# Reading substitutions in a minibinder against a DUF4268 protein

The target is a DUF4268 domain-containing protein from Natronobacterium gregoryi, or possibly one domain of it. The site spans strands, a helix and nearby loops, mixing hydrophobic and charged side chains.

Target sequence: MTFGAGISGVSFGWVFHGETEFSVELYIDAGDAEQNNAIFESLKEDQTTIESNLETEVVWEPLPNGRACRIKVPRPTPAPVEELTPDEQNELIDWGTNQMDAFREVIEPRLTQF

Starting minibinder, 78 residues: QKFYIRKPGLAQKVKVKEKGGRLTVDISATASDMLEILKLMRPQAENKELFKQVSLGIRIIEKFDKPNVPIFMRFIVN

Backbone model:
């Protein structure tokens, strides 16, 4: 599930990577590799501040295709999404929405220059 | 897997692809339209995995609570 970050090709999202990694992330594919790298490196310069404000480590991925970049906060799940209990689903949704609110608050101000 | 959505404006937003035993469902809509689409799809899910993924999507959209935001949703079932 993704939604726009105010720049064409740049979006926030909730994504499963494989079966048991749920992430809150920013996906950067704003037209070409130069623009994508400019956005990614601008955020990466503030890595320590961003991670401190989120109170978590962030995974910084300059994706190997050379075009798109990803910045994610991963959360392991105890089982694939189809096998989660209702309580496990509630915990995941609460974490995901709270983490997205924090992620947007930290990231969106740094996107306004692009 | 087929979805019968009687509202023509919503039906066109759902794209279903099956390849190699993998089902992919892609939807682009506002959050309010997405919620309506997913609630119509959920009882028609022929696979337990799809039913649970759609149910989770509904709950995320409801808690996100931004009805006019354009959203892209992808469901993948193996």
């Amino acid at each position: 599930m993704t939604f726009g970050a105010g720049i064409s090709g740049v979006s926030f999202g909730w994504v499963f990577h494989g079966e048991t990694e749920f992430s809150v992330e920013l996906y950067i594919d704003a037209g070409d590799a130069e623009q994508n790298n400019a956005i990614f490196e601008s955020l990466k310069e503030d890595q320590t501040t961003i991670e401190s404000n989120l109170e978590t480590e962030v995974v910084w991925e300059p994706l190997p295709n050379g075009r798109a970049c990803r910045i994610k906060v991963p959360r392991p799940t105890p089982a694939p999404v189809e096998e989660l209990t209702p309580d496990e689903q509630n915990e995941l949704i609460d974490w995901g929405t709270n983490q997205m609110d924090a992620f947007r608050e930290v990231i969106e101000p740094r996107l306004t220059q692009f | 897997q087929k979805f019968y959505i009687r509202k023509p404006g919503l039906a066109q937003k759902v794209k279903v692809k099956e390849k190699g035993g993998r089902l992919t469902v892609d939807i682009s809509a506002t959050a309010s339209d997405m919620l309506e689409i997913l609630k119509l799809m959920r009882p028609q899910a022929e696979n337990k995995e799809l039913f649970k993924q759609v149910s989770l999507g509904i709950r995320i959209i409801e808690k996100f609570d931004k009805p006019n935001v354009p959203i892209f949703m992808r469901f993948i079932v193996n």

All structures and binding effects described here are computed, not measured. Substitutions always belong to the binder, and each design is compared with the current lead, initially the starting minibinder.

## 1. Lys52Arg + Ile60Leu + Lys66Ala

Binder Lys52 hydrogen-bonds to target Glu82's backbone, Ile60 touches target Met1 and Trp14, and Lys66 lies near like-charged target Arg104. What do these substitutions do?

Result: Predicted binding is essentially unchanged, and the lead stays. Arg52 keeps the hydrogen bond, Leu60 adds target Ile93 while binder Arg59 loses it, and Ala66 makes no steady contact.

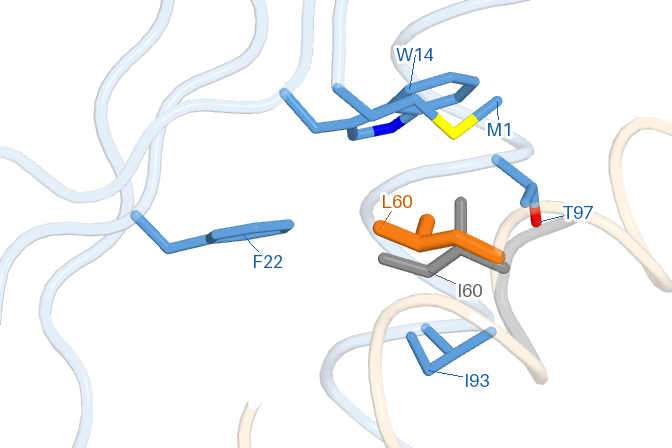
Ile60Leu near target Met1, Trp14 and Ile93, with the old side chain gray, the new orange and target residues blue. Throughout, dashed lines are the polar contacts of just the one model drawn; the text counts only contacts that most of the models share.

## 2. Ile61Lys

Ile61, in the binder's second helix, rests against target Met1. How does lysine fare here?

Result: The predicted effect is strongly negative, with no reliable binding pose. A charge probably suits this hydrophobic position poorly.

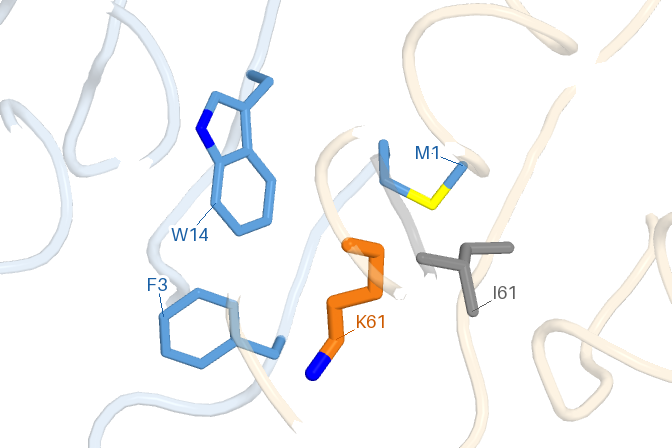
Ile61Lys near target Met1, Phe3 and Trp14.

## 3. Ile60Lys + Phe64Pro

On that helix, Ile60 contacts target Met1 and Trp14, and Phe64 contacts target Phe3 and Trp14. What happens when both change?

Result: This is a far poorer predicted binder, and its placement is uncertain. Charge among hydrophobic groups, proline's tendency to break helices, or both could be responsible.

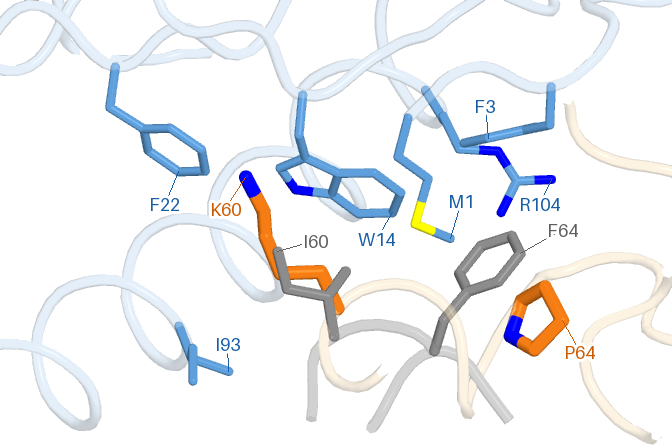
Ile60Lys + Phe64Pro, overlaid on the earlier pose, near target Met1, Phe3 and Trp14.

## 4. Leu56Tyr + Lys66Arg

The binder's helical Leu56 sits against target Phe16 and Ile93, and its loop residue Lys66 neighbors target Arg104. How do larger residues compare?

Result: The predicted effect is large and negative, leaving no trustworthy pose. Tyrosine may crowd leucine's space, while arginine retains the positive charge.

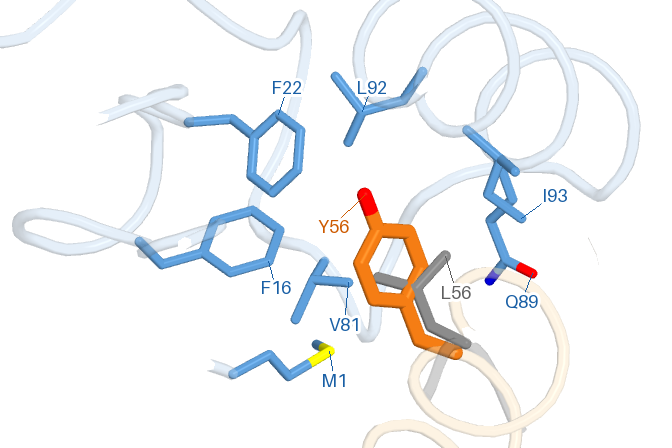
Leu56Tyr near target Phe16, Val81 and Ile93.

## 5. Arg59Thr + Lys63Ser

Binder Arg59 hydrogen-bonds to Gln89 and Asn90 on the target helix, and binder Lys63 forms a salt bridge with target Asp94. What do short polar residues do?

Result: They give a much poorer predicted binder without a dependable pose. They probably cannot reach from one helix to the other.

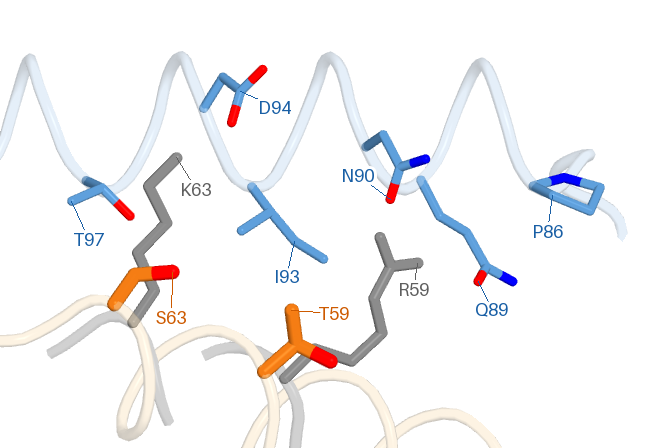
Arg59Thr + Lys63Ser near target Gln89, Asn90 and Asp94.

## 6. Glu49Val + Phe64Trp

Along the binder helix, Glu49 meets like-charged target Glu82, and Phe64 meets target Phe3 and Trp14. What follows from replacing them?

Result: The predicted effect is strongly positive, making this the current lead. Both positions keep these partners, and binder Ile60 gains target Ile93. Less charge repulsion, a broader aromatic ring, or both may explain it.

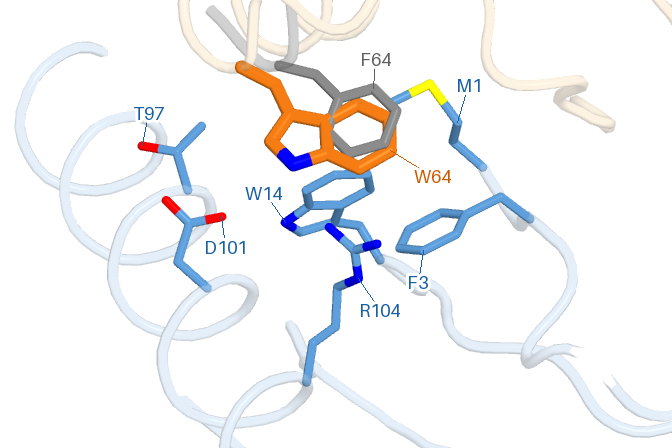
Phe64Trp near target Phe3, Trp14 and Thr97.

## 7. Arg59Tyr + Lys63His + Phe72Thr

Binder Arg59 and Lys63 bond with target Gln89, Asn90 and Asp94. Phe72, in the binder's third strand, shares a backbone hydrogen bond with target Thr2. How does this trio fare?

Result: It is a far poorer predicted binder, with no clear placement. Losing the long, positive side chains may hurt again, though Phe72Thr could contribute.

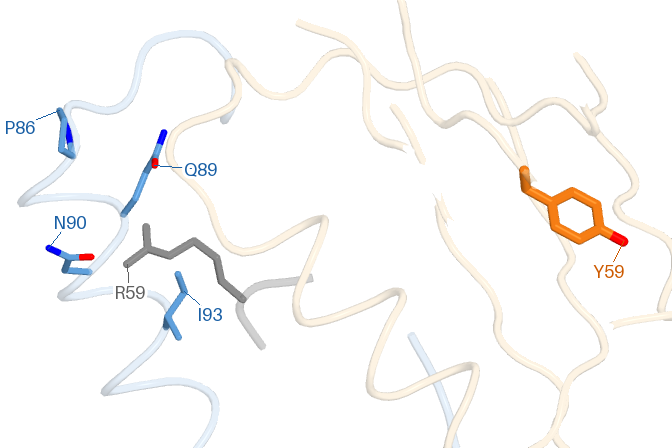
Arg59Tyr, overlaid on the earlier pose, near target Gln89, Asn90 and Ile93.

## 8. Lys52Phe + Trp64Leu + Ile71Thr

Binder Lys52 touches target Val81 and Glu82, Trp64 touches target Phe3 and Trp14, and Ile71 touches target Met1. What does redistributing hydrophobic bulk do?

Result: The predicted effect is negative. In a shifted pose, Phe52 nestles among target Phe16, Phe22, Val81, Leu92 and Ile93, but Leu64 and Thr71 lack steady contacts. The losses apparently outweigh the new packing.

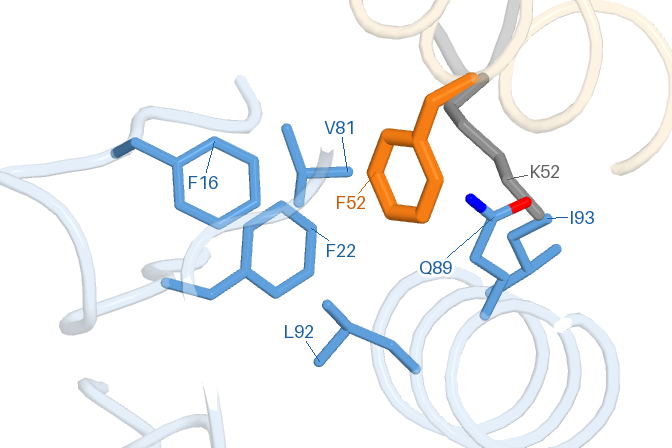
Lys52Phe near target Phe16, Phe22 and Val81, with the old binder overlaid on the new pose.

## 9. Ser28His + Pro70Ala + Ile71Val

In the binder's strands, Ser28 has no steady target contact, Pro70 grazes target Thr2, Phe3 and Gly4, and Ile71 touches target Met1. What do these changes bring?

Result: This is a better predicted binder and becomes the current lead. The three positions contact much as before, while binder Arg59 loses its bond to target Gln89 and Ile60 leaves target Ile93. The contacts do not explain the gain.

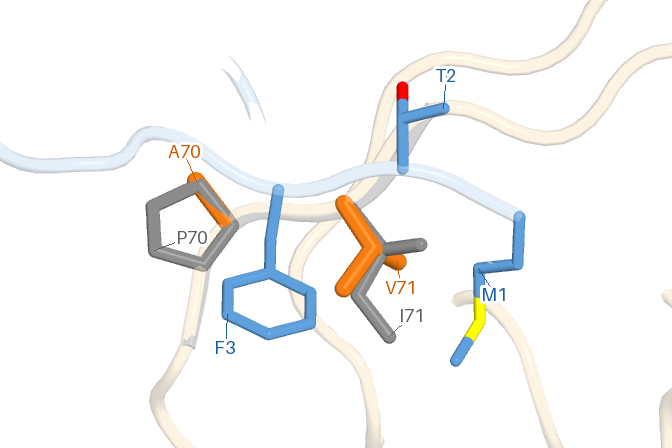
Pro70Ala + Ile71Val near target Met1, Thr2 and Phe3.

## 10. Gln12Glu

Gln12 lies in a binder loop without steady target contact. What does a negative charge do here?

Result: The predicted effect is large and positive, and Glu12 is carried forward. It makes no steady contact either, but the pose shifts. Binder Val49 moves from target Glu82 to Glu19, Gln53 engages target Phe16 and Gly18, and binder Ile61 and Trp64 leave target Met1. The benefit seems indirect, and its cause is unclear.

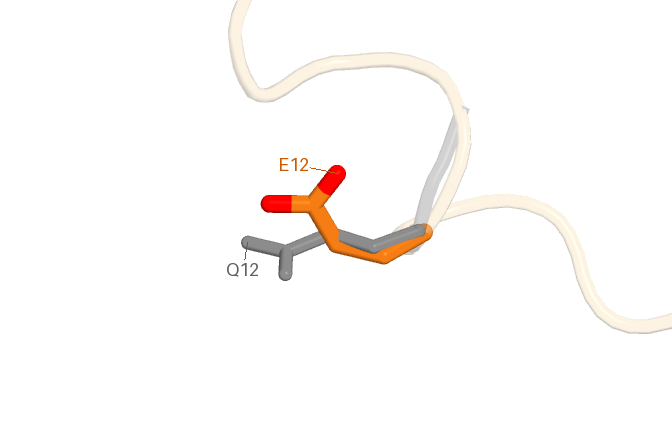
Gln12Glu, with the old binder overlaid on the new pose and no target residue close enough to draw.

## 11. His28Pro + Lys63Gln + Met73Ser

Binder His28 brushes target Ser11, Lys63 pairs with target Asp94, and Met73 lies against target Trp14. How do their replacements compare?

Result: They yield a much poorer predicted binder in a shifted pose. Gln63 trades the salt bridge for a hydrogen bond, Ser73 touches target Met1 instead of Trp14, and Pro28 has no steady contact. Lost charge pairing, reduced packing or a proline-distorted strand could each matter.

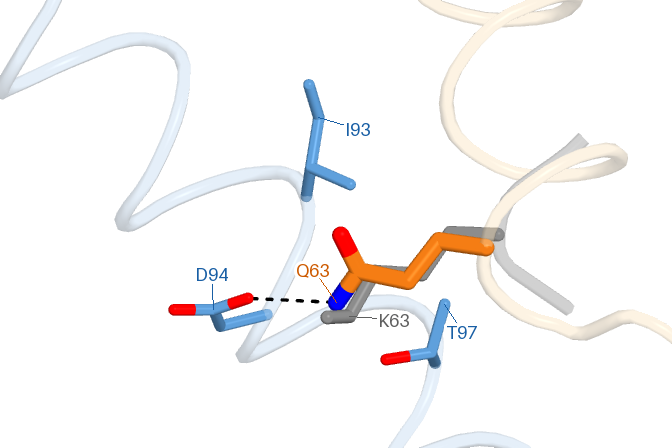
Lys63Gln near target Ile93, Asp94 and Thr97.

## 12. His28Phe + Leu56Phe + Ala70Gly

Binder His28 skims target Ser11, Leu56 fits among target Phe16, Val81, Gln89 and Ile93, and Ala70 touches target Phe3. What comes of two rings and a glycine?

Result: The predicted effect is strongly negative, and no convincing pose emerges. As in design 4, a ring at position 56 may be too bulky, although neither design isolates it. Glycine may also loosen the strand.

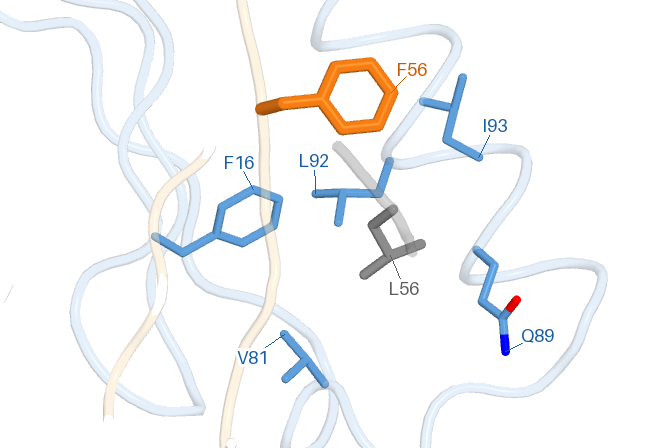
Leu56Phe, overlaid on the earlier pose, near target Phe16, Val81 and Ile93.

## 13. Ile61Glu + Trp64Thr + Ile76Tyr

Binder Ile61 and Trp64 contact target Trp14, and Trp64 also reaches target Thr97, Met100, Asp101 and Arg104. Binder Ile76 touches target His17 and shares backbone bonds with target Phe16 and Gly18. What if all three change?

Result: The design is a far poorer predicted binder and cannot be placed reliably. Lost hydrophobic packing around target Trp14 is a plausible cause, with Tyr76's share unknown.

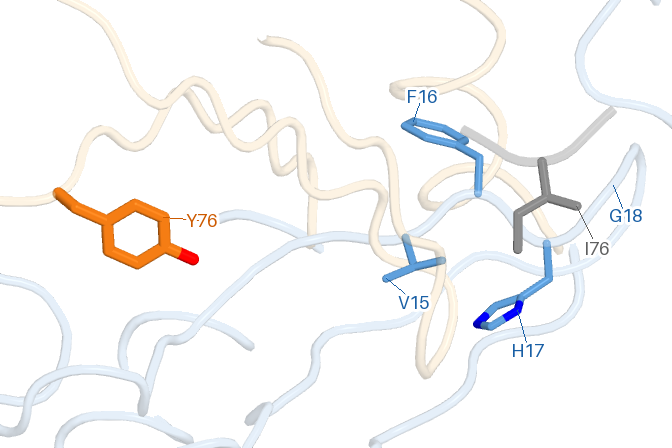
Ile76Tyr, overlaid on the earlier pose, near target Phe16, His17 and Gly18.

## 14. Lys52Arg + Ile76Val

Binder Lys52 leans on target Glu82, and Ile76 runs alongside target Phe16 to Gly18. How do chemically similar residues fare?

Result: The predicted effect is large and negative. Arg52 keeps its partner, but Val76 loses steady contact, and binder Gln53 loses its bond to target Gly18. Since Lys52Arg appears in the neutral design 1, Ile76Val is the likelier cause, perhaps by loosening the strand's end.

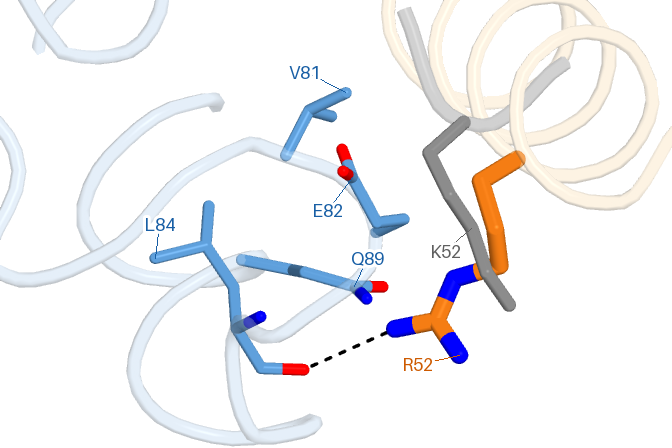
Lys52Arg near target Val81, Glu82 and Gln89.

## 15. Lys66Tyr + Val69Ile + Ile76Thr

Binder Lys66 now forms a salt bridge with target Asp101, Val69 grazes target Phe3 and Arg104, and Ile76 pairs with target Phe16 and Gly18. What does this combination do?

Result: It makes a much poorer predicted binder, and the pose moves. Ile69 settles against target Phe3, but Tyr66 loses the salt bridge and Thr76 disengages. Backbone pairing at position 76 may depend on isoleucine's fit.

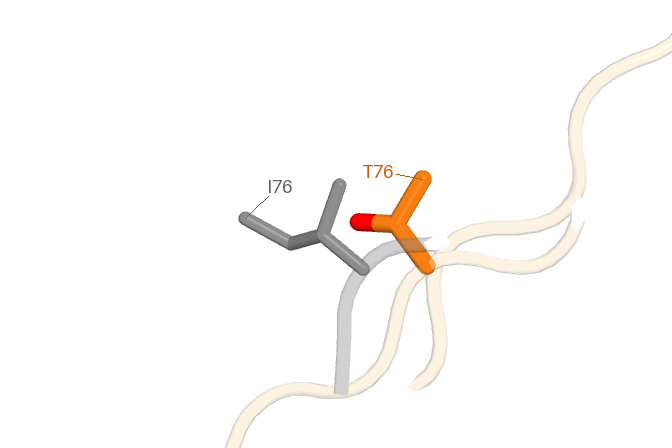
Ile76Thr, with the old binder overlaid on the new pose and no target residue near enough to show.

## 16. Gln53His

On the binder helix, Gln53 touches target Phe16 and hydrogen-bonds to target Gly18's backbone. How does histidine compare?

Result: The predicted effect is strongly negative, with no credible pose. The rigid ring probably cannot reproduce glutamine's reach and bonding geometry.

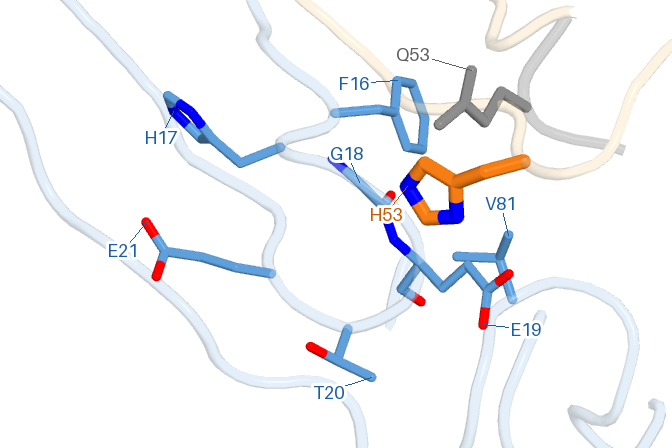
Gln53His, overlaid on the earlier pose, near target Phe16, Gly18 and Glu19.

## What this target wants from a binder

Design 10 is the best overall, a far better predicted binder than the start, with a confidently modelled interface. It carries Gln12Glu + Ser28His + Glu49Val + Phe64Trp + Pro70Ala + Ile71Val.

Final sequence: QKFYIRKPGLAEKVKVKEKGGRLTVDIHATASDMLEILKLMRPQAENKVLFKQVSLGIRIIEKWDKPNVAVFMRFIVN

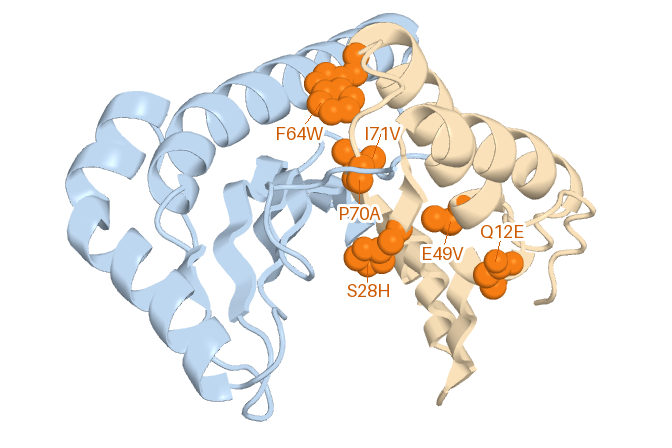
The final complex, with the target pale blue, the binder pale orange and side chains that differ from the start as orange spheres.

The predictions favor a binder helix with aliphatic residues at 56, 60 and 61 and a large aromatic at 64, together covering target Trp14, Phe16 and Ile93. Long polar side chains border this patch: binder Gln53 reaches target Gly18, Arg59 reaches target Gln89 and Asn90, and Lys63 and Lys66 pair with target Asp94 and Asp101.

They also favor a binder strand whose Phe72, Arg74 and Ile76 pair with the target backbone from Phe12 to Gly18, with Met73 against target Trp14. Binder Glu12 helps for unexplained reasons, and an uncharged residue at 49 may suit the nearby target glutamates.

The predictions argue against lysine at 61 and histidine at 53, each tested alone. Combined substitutions suggest also avoiding rings at 56, shorter residues at 59, 63, 64 and 76, and new prolines within helices or strands.